# Reading a minibinder's interface with fumonisin B1 esterase

The target is fumonisin B1 esterase, an enzyme that breaks down the fungal toxin fumonisin B1; the sequence used may be only part of the protein. The binding site centers on an exposed strand, with loops and a short helix nearby.

Target sequence: MNCQFVLIATFCLAGCSGPKEPERVLVQTQSGPVAGVVDQDIFAFKGIPYAAAPWTKNRDGKTFGPDCGDTPDCLTLNVWAPAGKTGAQVVVSDRGNASDIDKIAAGHLKRGHVFVSINTRSLSRHADEQAAINWISANIAEFGGDPHHMTDE

Starting minibinder, 90 residues: QPSEPIKKTVKVRNLKTGEEKDLTVTVTTDPDGDVVISGDGLDPDSPYELTVDLILQNKDGTVYDRIIIIINRPANFTVRFSFDDVTVLN

The predicted pose of the binder on its target:
Amino acid sequence: MNCQFVLIATFCLAGCSGPKEPERVLVQTQSGPVAGVVDQDIFAFKGIPYAAAPWTKNRDGKTFGPDCGDTPDCLTLNVWAPAGKTGAQVVVSDRGNASDIDKIAAGHLKRGHVFVSINTRSLSRHADEQAAINWISANIAEFGGDPHHMTDE
Amino acid sequence: QPSEPIKKTVKVRNLKTGEEKDLTVTVTTDPDGDVVISGDGLDPDSPYELTVDLILQNKDGTVYDRIIIIINRPANFTVRFSFDDVTVLN
Repeated sequence: MNCQFVLIATFCLAGCSGPKEPERVLVQTQSGPVAGVVDQDIFAFKGIPYAAAPWTKNRDGKTFGPDCGDTPDCLTLNVWAPAGKTGAQVVVSDRGNASDIDKIAAGHLKRGHVFVSINTRSLSRHADEQAAINWISANIAEFGGDPHHMTDE
Repeated sequence: QPSEPIKKTVKVRNLKTGEEKDLTVTVTTDPDGDVVISGDGLDPDSPYELTVDLILQNKDGTVYDRIIIIINRPANFTVRFSFDDVTVLN
């Protein structure tokens, strides 16, 4: 929208601000706060570190973290949760940041599940998976998941 | 720079029962530019979803106009968040 600046406040009432971000949803984790994105009835949190030191400033969960090589900067996970649910079954996937992961997550969300996709290093996959599972067990309740009902995809 | 406290009415939803009500919260900005939302009157045994209609603008002009906050242990609660260089326009 092309706002005509400051001519008459009545014409610029709602549309003269800068670009608008999608709605955000804030969750406090044991590692620190994360700001996800709201898309209709879906909360999505991307690029959450599961093996990093805690943080105090809000981490932006809008975009995926890097794909894994063999360095630990890729040890992130993504969470999709149905809005307004608690105690949901948790489905954990090792698909990482696959190009169709948002579509896959949507399928699980239609069933009322929290979907988590983890990134692991190929040479450390088992250890990275265990670290991710430990993080999910400790934190997924904050996203509306039931840590006692976790299944593999 | 700290701002004067603002009272806002926000919609809260009890995530165990589905009940919704209005809650008055206090919104401030601390010296580091963080937005601080505090309140009381929620059932401490229930998780809540708060819908806060705030207008936040960062220095490049980007606007955030609705923030959802999930609070899992809500008795006397304080929630702190920031997006870099954000001003509360409210």

The starting binder lays its sixth strand along the target's Arg24 to Val27. All structures and binding changes here are computed predictions, and nothing has been measured. Each variant carries substitutions in the binder and is compared with the baseline, the best design up to that point.

## The central strand and its surroundings

Would the Gln57Phe variant be a stronger or a weaker candidate for binding the target?

Result: Much weaker, the prediction suggests. Gln57, in the binder's fourth strand, only grazes target Ser17, yet with Phe there the complex has no reliable pose. So faint a contact does not explain the loss, though a bulky aromatic ring may be hard to accommodate here.

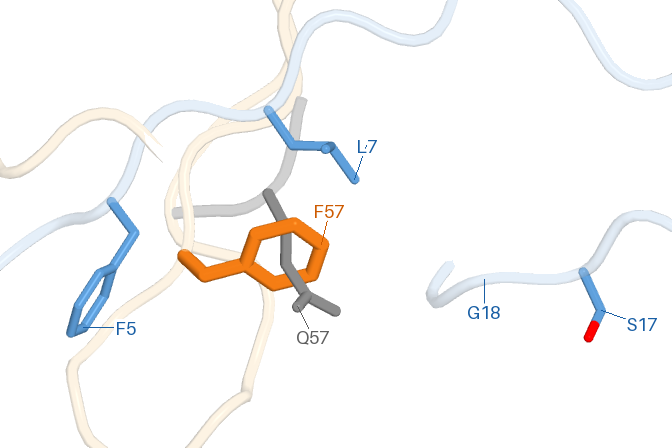
Gln57Phe near target Phe5, Leu7, Ser17 and Gly18, with the old side chain in gray, the new one in orange and target residues in blue. Throughout, dashed lines are the polar contacts of just the one model drawn; the text goes by what most predictions agree on, which may be fewer bonds.

Rate Arg13Lys with Ile70Leu as positive, negative, or null for affinity.

Result: Positive, as modelled. In the first strand, Lys13 brushes target Gly84 just as Arg did. In the sixth, Leu70 keeps the backbone hydrogen bond to target Leu26 and the packing on Val25 and Val27, and also reaches Phe43.

Binder Glu49 gains contacts with target Phe43 and Gly84, while binder Asn72 trades its hydrogen bond to target Glu142 for packing on Ala141. Leucine may fill the hydrophobic patch better, but neither substitution is tested alone. Both enter the baseline.

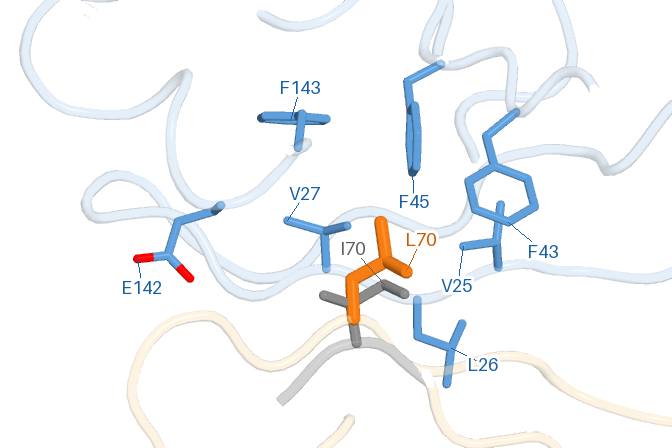
Ile70Leu among target Val25, Leu26, Val27, Phe43 and Phe143.

Tighter or looser binding after Glu49Leu with Ser82Ile?

Result: Looser, by prediction. Leu49, in the fourth strand, still touches target Phe43 but cannot make glutamate's hydrogen bond to the Gly84 backbone. Loop residue Ile82 keeps serine's packing on target Lys57 and loses the backbone hydrogen bond to Asn58. Contacts with target Thr86 and Glu23 also disappear. The lost polar bonds are a plausible cause, though either substitution could be responsible.

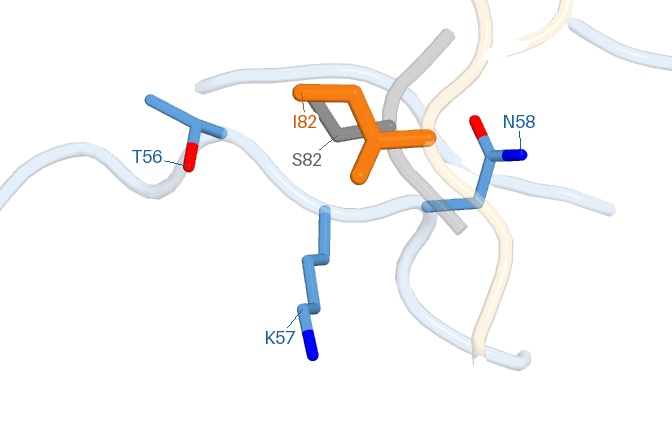
Ser82Ile beside target Thr56, Lys57 and Asn58.

Would Pro74Lys make a stronger or a weaker candidate?

Result: Stronger, in the model. Pro74, in a binder loop, has no lasting contact with the target, whereas Lys74 just reaches target Glu142. Binder Val79 gains packing on target Leu26, and a few other contacts come and go. Charge attraction or a more flexible loop might help, but the direct contact is too slight to settle why. Lys74 joins the baseline.

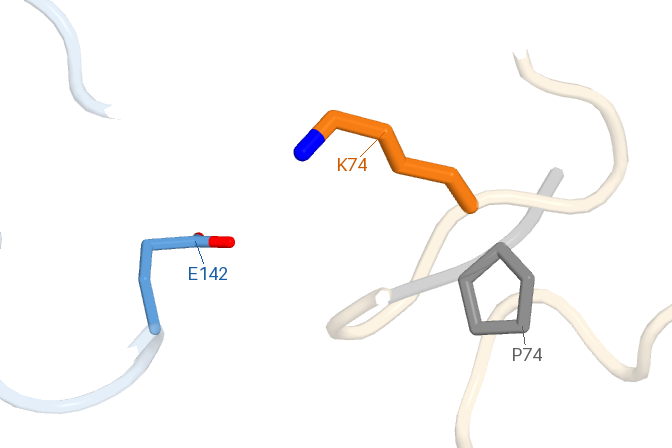
Pro74Lys near target Glu142.

Is Gly61Tyr with Leu70Ala positive, negative, or null for affinity?

Result: Strongly negative, as computed. In the fifth strand, Gly61 skims target Ser17 and Gly18, and Tyr61 skims Gly18 and Pro19. Ala70 retains its backbone bond to target Leu26 but gives up packing on Val25, Val27 and Phe43. The pose shifts, and binder Thr62 loses contacts with target Pro19 and Glu21. Leaving the hydrophobic patch uncovered probably costs much, although the tyrosine may contribute.

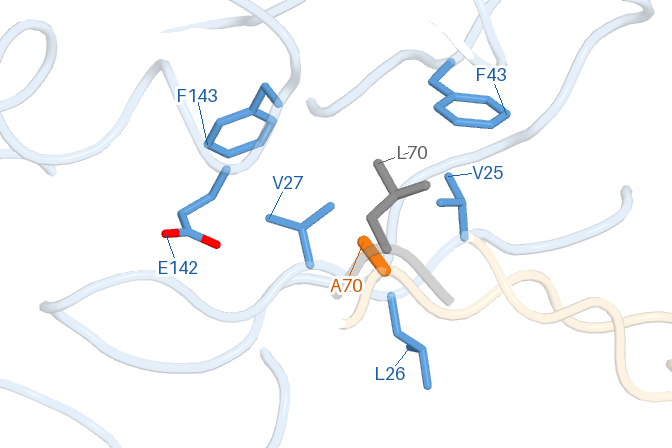
Leu70Ala facing target Val25, Leu26, Val27 and Phe43.

## Along the binder's later strands

Does Asp65Thr tighten or loosen binding?

Result: Neither, really, in the prediction. Asp65, in the fifth strand, forms a salt bridge with target Lys20 but also sits near the like charge of Glu23. Thr65 has no persistent target contact, and the pose shifts, drawing binder Thr62 away from target Pro19 and Glu21. Losing an attraction and a repulsion together may roughly balance out. The baseline is unchanged.

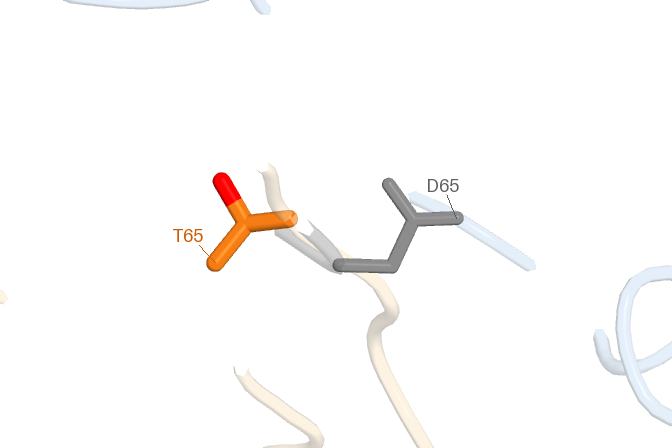
Asp65Thr, with the old binder laid onto the new pose and no target residue close enough to draw.

Would Ile69Val with Thr78Arg be a stronger or a weaker candidate?

Result: Neither; the model treats it as about equivalent. Val69, in the sixth strand, rests against target Leu26 as Ile did. Arg78, in the seventh, loses threonine's faint contact with target Gln28, and binder Val79 leaves target Leu26. A smaller aliphatic side chain appears sufficient at 69, but neither substitution is kept.

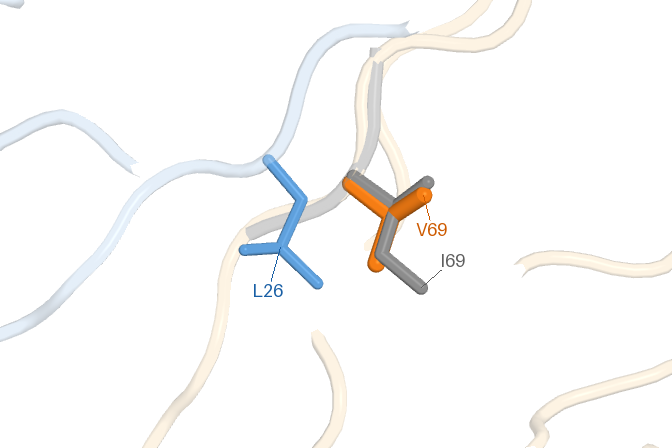
Ile69Val against target Leu26.

Rate Ser82Ala with Leu89Phe for affinity: positive, negative, or null?

Result: Null, most likely, going by the prediction. Ala82 loses the hydrogen bond between the binder's backbone and target Asn58, which it now only brushes. In the eighth strand, Phe89 packs on target Val6, where Leu had no regular partner. The effects may cancel, or both may be small. Neither is carried forward.

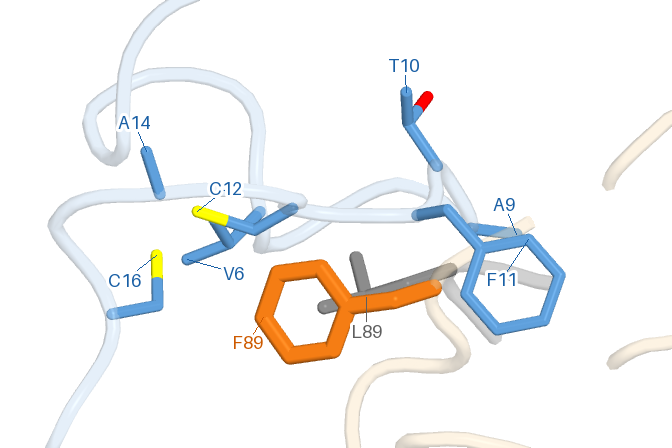
Leu89Phe near target Val6, Ala9, Thr10 and Phe11.

Tighter or looser after Ile68Glu?

Result: Far looser, the model predicts. Ile68 anchors the sixth strand, with backbone hydrogen bonds to target Arg24 and Leu26 and a side chain against Val25 and Phe43. With Glu68, no dependable pose emerges. Burying a carboxylate against nonpolar residues means stripping away its water without compensation, which likely undermines the strand pairing.

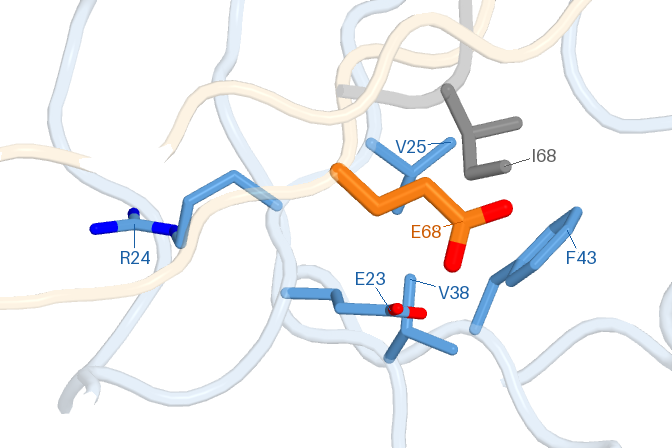
Ile68Glu, with the variant laid onto the earlier design's pose, near target Glu23, Arg24, Val25, Val38 and Phe43.

Is the Thr78Asn variant a stronger or a weaker candidate?

Result: Neither; its predicted binding is about the same. The light touch between binder Thr78 and target Gln28 disappears, and Asn finds no replacement. As with Arg earlier, this position seems to contribute little. The baseline keeps Thr.

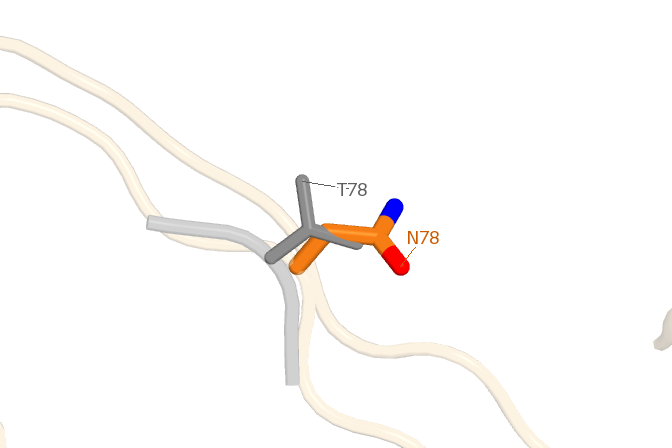
Thr78Asn, with no target residue close enough to draw.

Positive, negative, or null for affinity: Ile69Met?

Result: Null, as modelled. Met69 lies against target Leu26, just as Ile and Val do. This contact seems to accept aliphatic side chains of several shapes without rewarding the extra length. Ile69 stays.

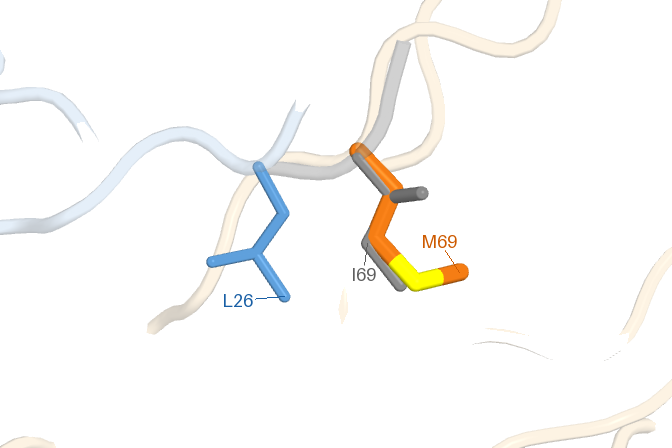
Ile69Met beside target Leu26.

## The flanking loops and the strand pairing

Is binding tighter or looser after Phe83Leu?

Result: Tighter, by prediction. In a binder loop, Leu83 keeps phenylalanine's packing on target Arg24 and Ala35 and adds Asn58 and Asp60. Binder Arg80 and Ser82 gain hydrogen bonds with target Asn58, and Ser82 packs on Lys57, while binder Phe81 leaves target Leu26. The smaller side chain may let the two loops settle closer together. Leu83 enters the baseline.

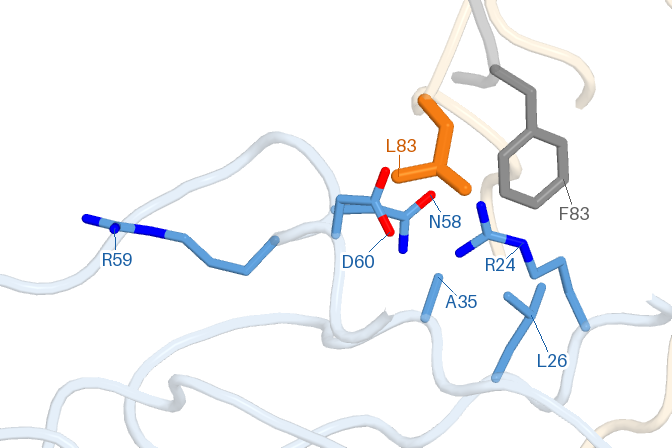
Phe83Leu among target Arg24, Ala35, Asn58 and Asp60.

Would Leu15Gln give a stronger or a weaker candidate?

Result: A much weaker one, as computed. Binder loop residue Leu15 packs on target Gly84 and Thr86. Gln15 retains only Thr86, and the binder adopts a different pose. A nonpolar side chain here probably helps hold this edge in place, a job the polar amide does poorly.

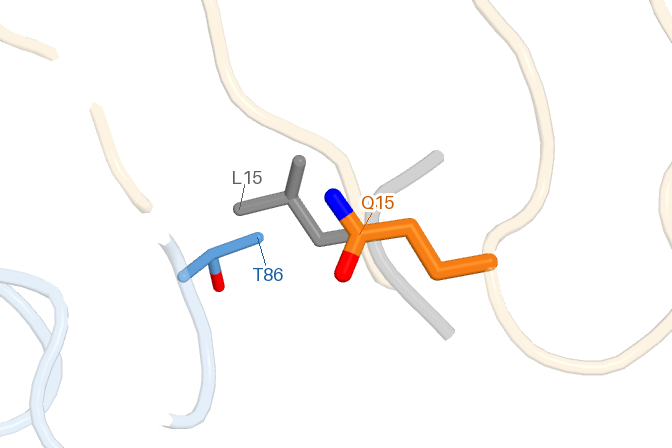
Leu15Gln near target Thr86, with the old binder laid onto the new pose.

Rate Val63Lys as positive, negative, or null for affinity.

Result: Negative, the prediction indicates. Val63, in the fifth strand, makes backbone hydrogen bonds with target Pro19 and Glu21, whereas Lys63 holds no lasting contact. Binder Ser82 also leaves target Lys57, while binder Phe81 meets target Arg24. Since the lost bonds belong to the backbone, the effect is presumably indirect: valine's branched side chain favors the extended shape that pairing requires.

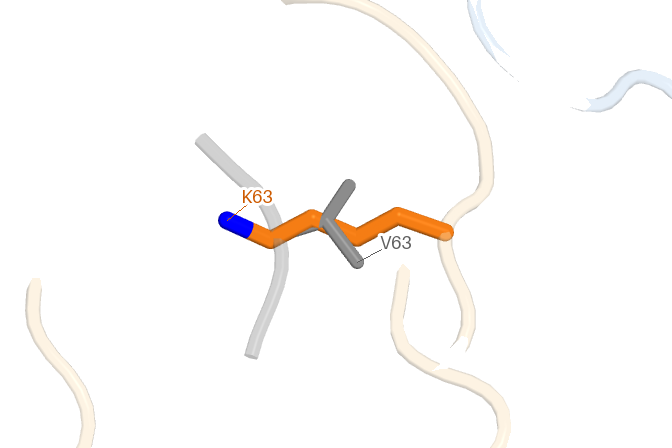
Val63Lys, with the old binder laid onto the new pose and no target residue close enough to draw.

Tighter or looser binding after Ile69Tyr?

Result: Much looser, in the model. Ile69 simply packs on target Leu26. Tyr69 instead meets Glu23, Val25 and Val38 and makes the backbone bonds to Arg24 and Leu26 that binder Ile68 makes in the baseline. Binder Asn72 and Arg80 lose their contacts with target Glu142 and Asn58, respectively. This suggests that the strand slips out of register to accommodate the ring, so the longer set of contacts at 69 comes at the expense of the wider interface.

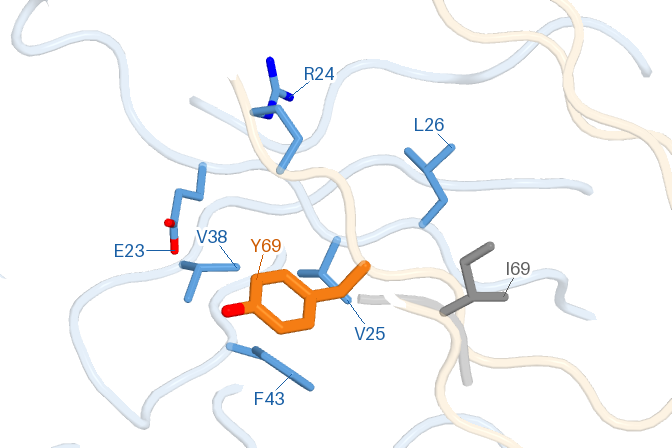
Ile69Tyr near target Glu23, Arg24, Val25, Leu26, Val38 and Phe43.

## The whole interface

The best design carries Arg13Lys, Ile70Leu, Pro74Lys and Phe83Leu. Its interface is modelled with confidence, and its predicted binding is far better than that of the starting design.

Final sequence: QPSEPIKKTVKVKNLKTGEEKDLTVTVTTDPDGDVVISGDGLDPDSPYELTVDLILQNKDGTVYDRIIILINRKANFTVRFSLDDVTVLN

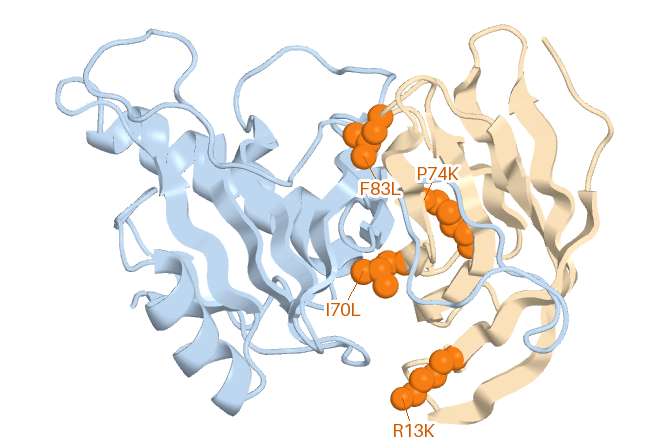
The final complex, with the target in pale blue, the binder in pale orange and side chains that differ from the start as orange spheres.

The predictions favor a binder strand paired in register with target Arg24 to Leu26, with hydrophobic Ile68 and Leu70 covering the patch formed by target Val25, Val27 and Phe43. Binder position 69 can be Ile, Val or Met against target Leu26. Around this core, they favor Val63 pairing with target Pro19 and Glu21, nonpolar Leu15 on the target's Gly84 loop, Leu over Phe at 83 near target Asn58, and Lys over Pro at 74 near target Glu142. Binder positions 65 and 78 appear tolerant of the changes tried.

The same predictions argue against a charge at binder position 68, a bulky ring at 57 or 69, Gln at 15 and Lys at 63. With less certainty, because the substitutions come in pairs, they also discourage shrinking Leu70 to Ala and replacing polar Glu49 and Ser82 together with large hydrophobic residues.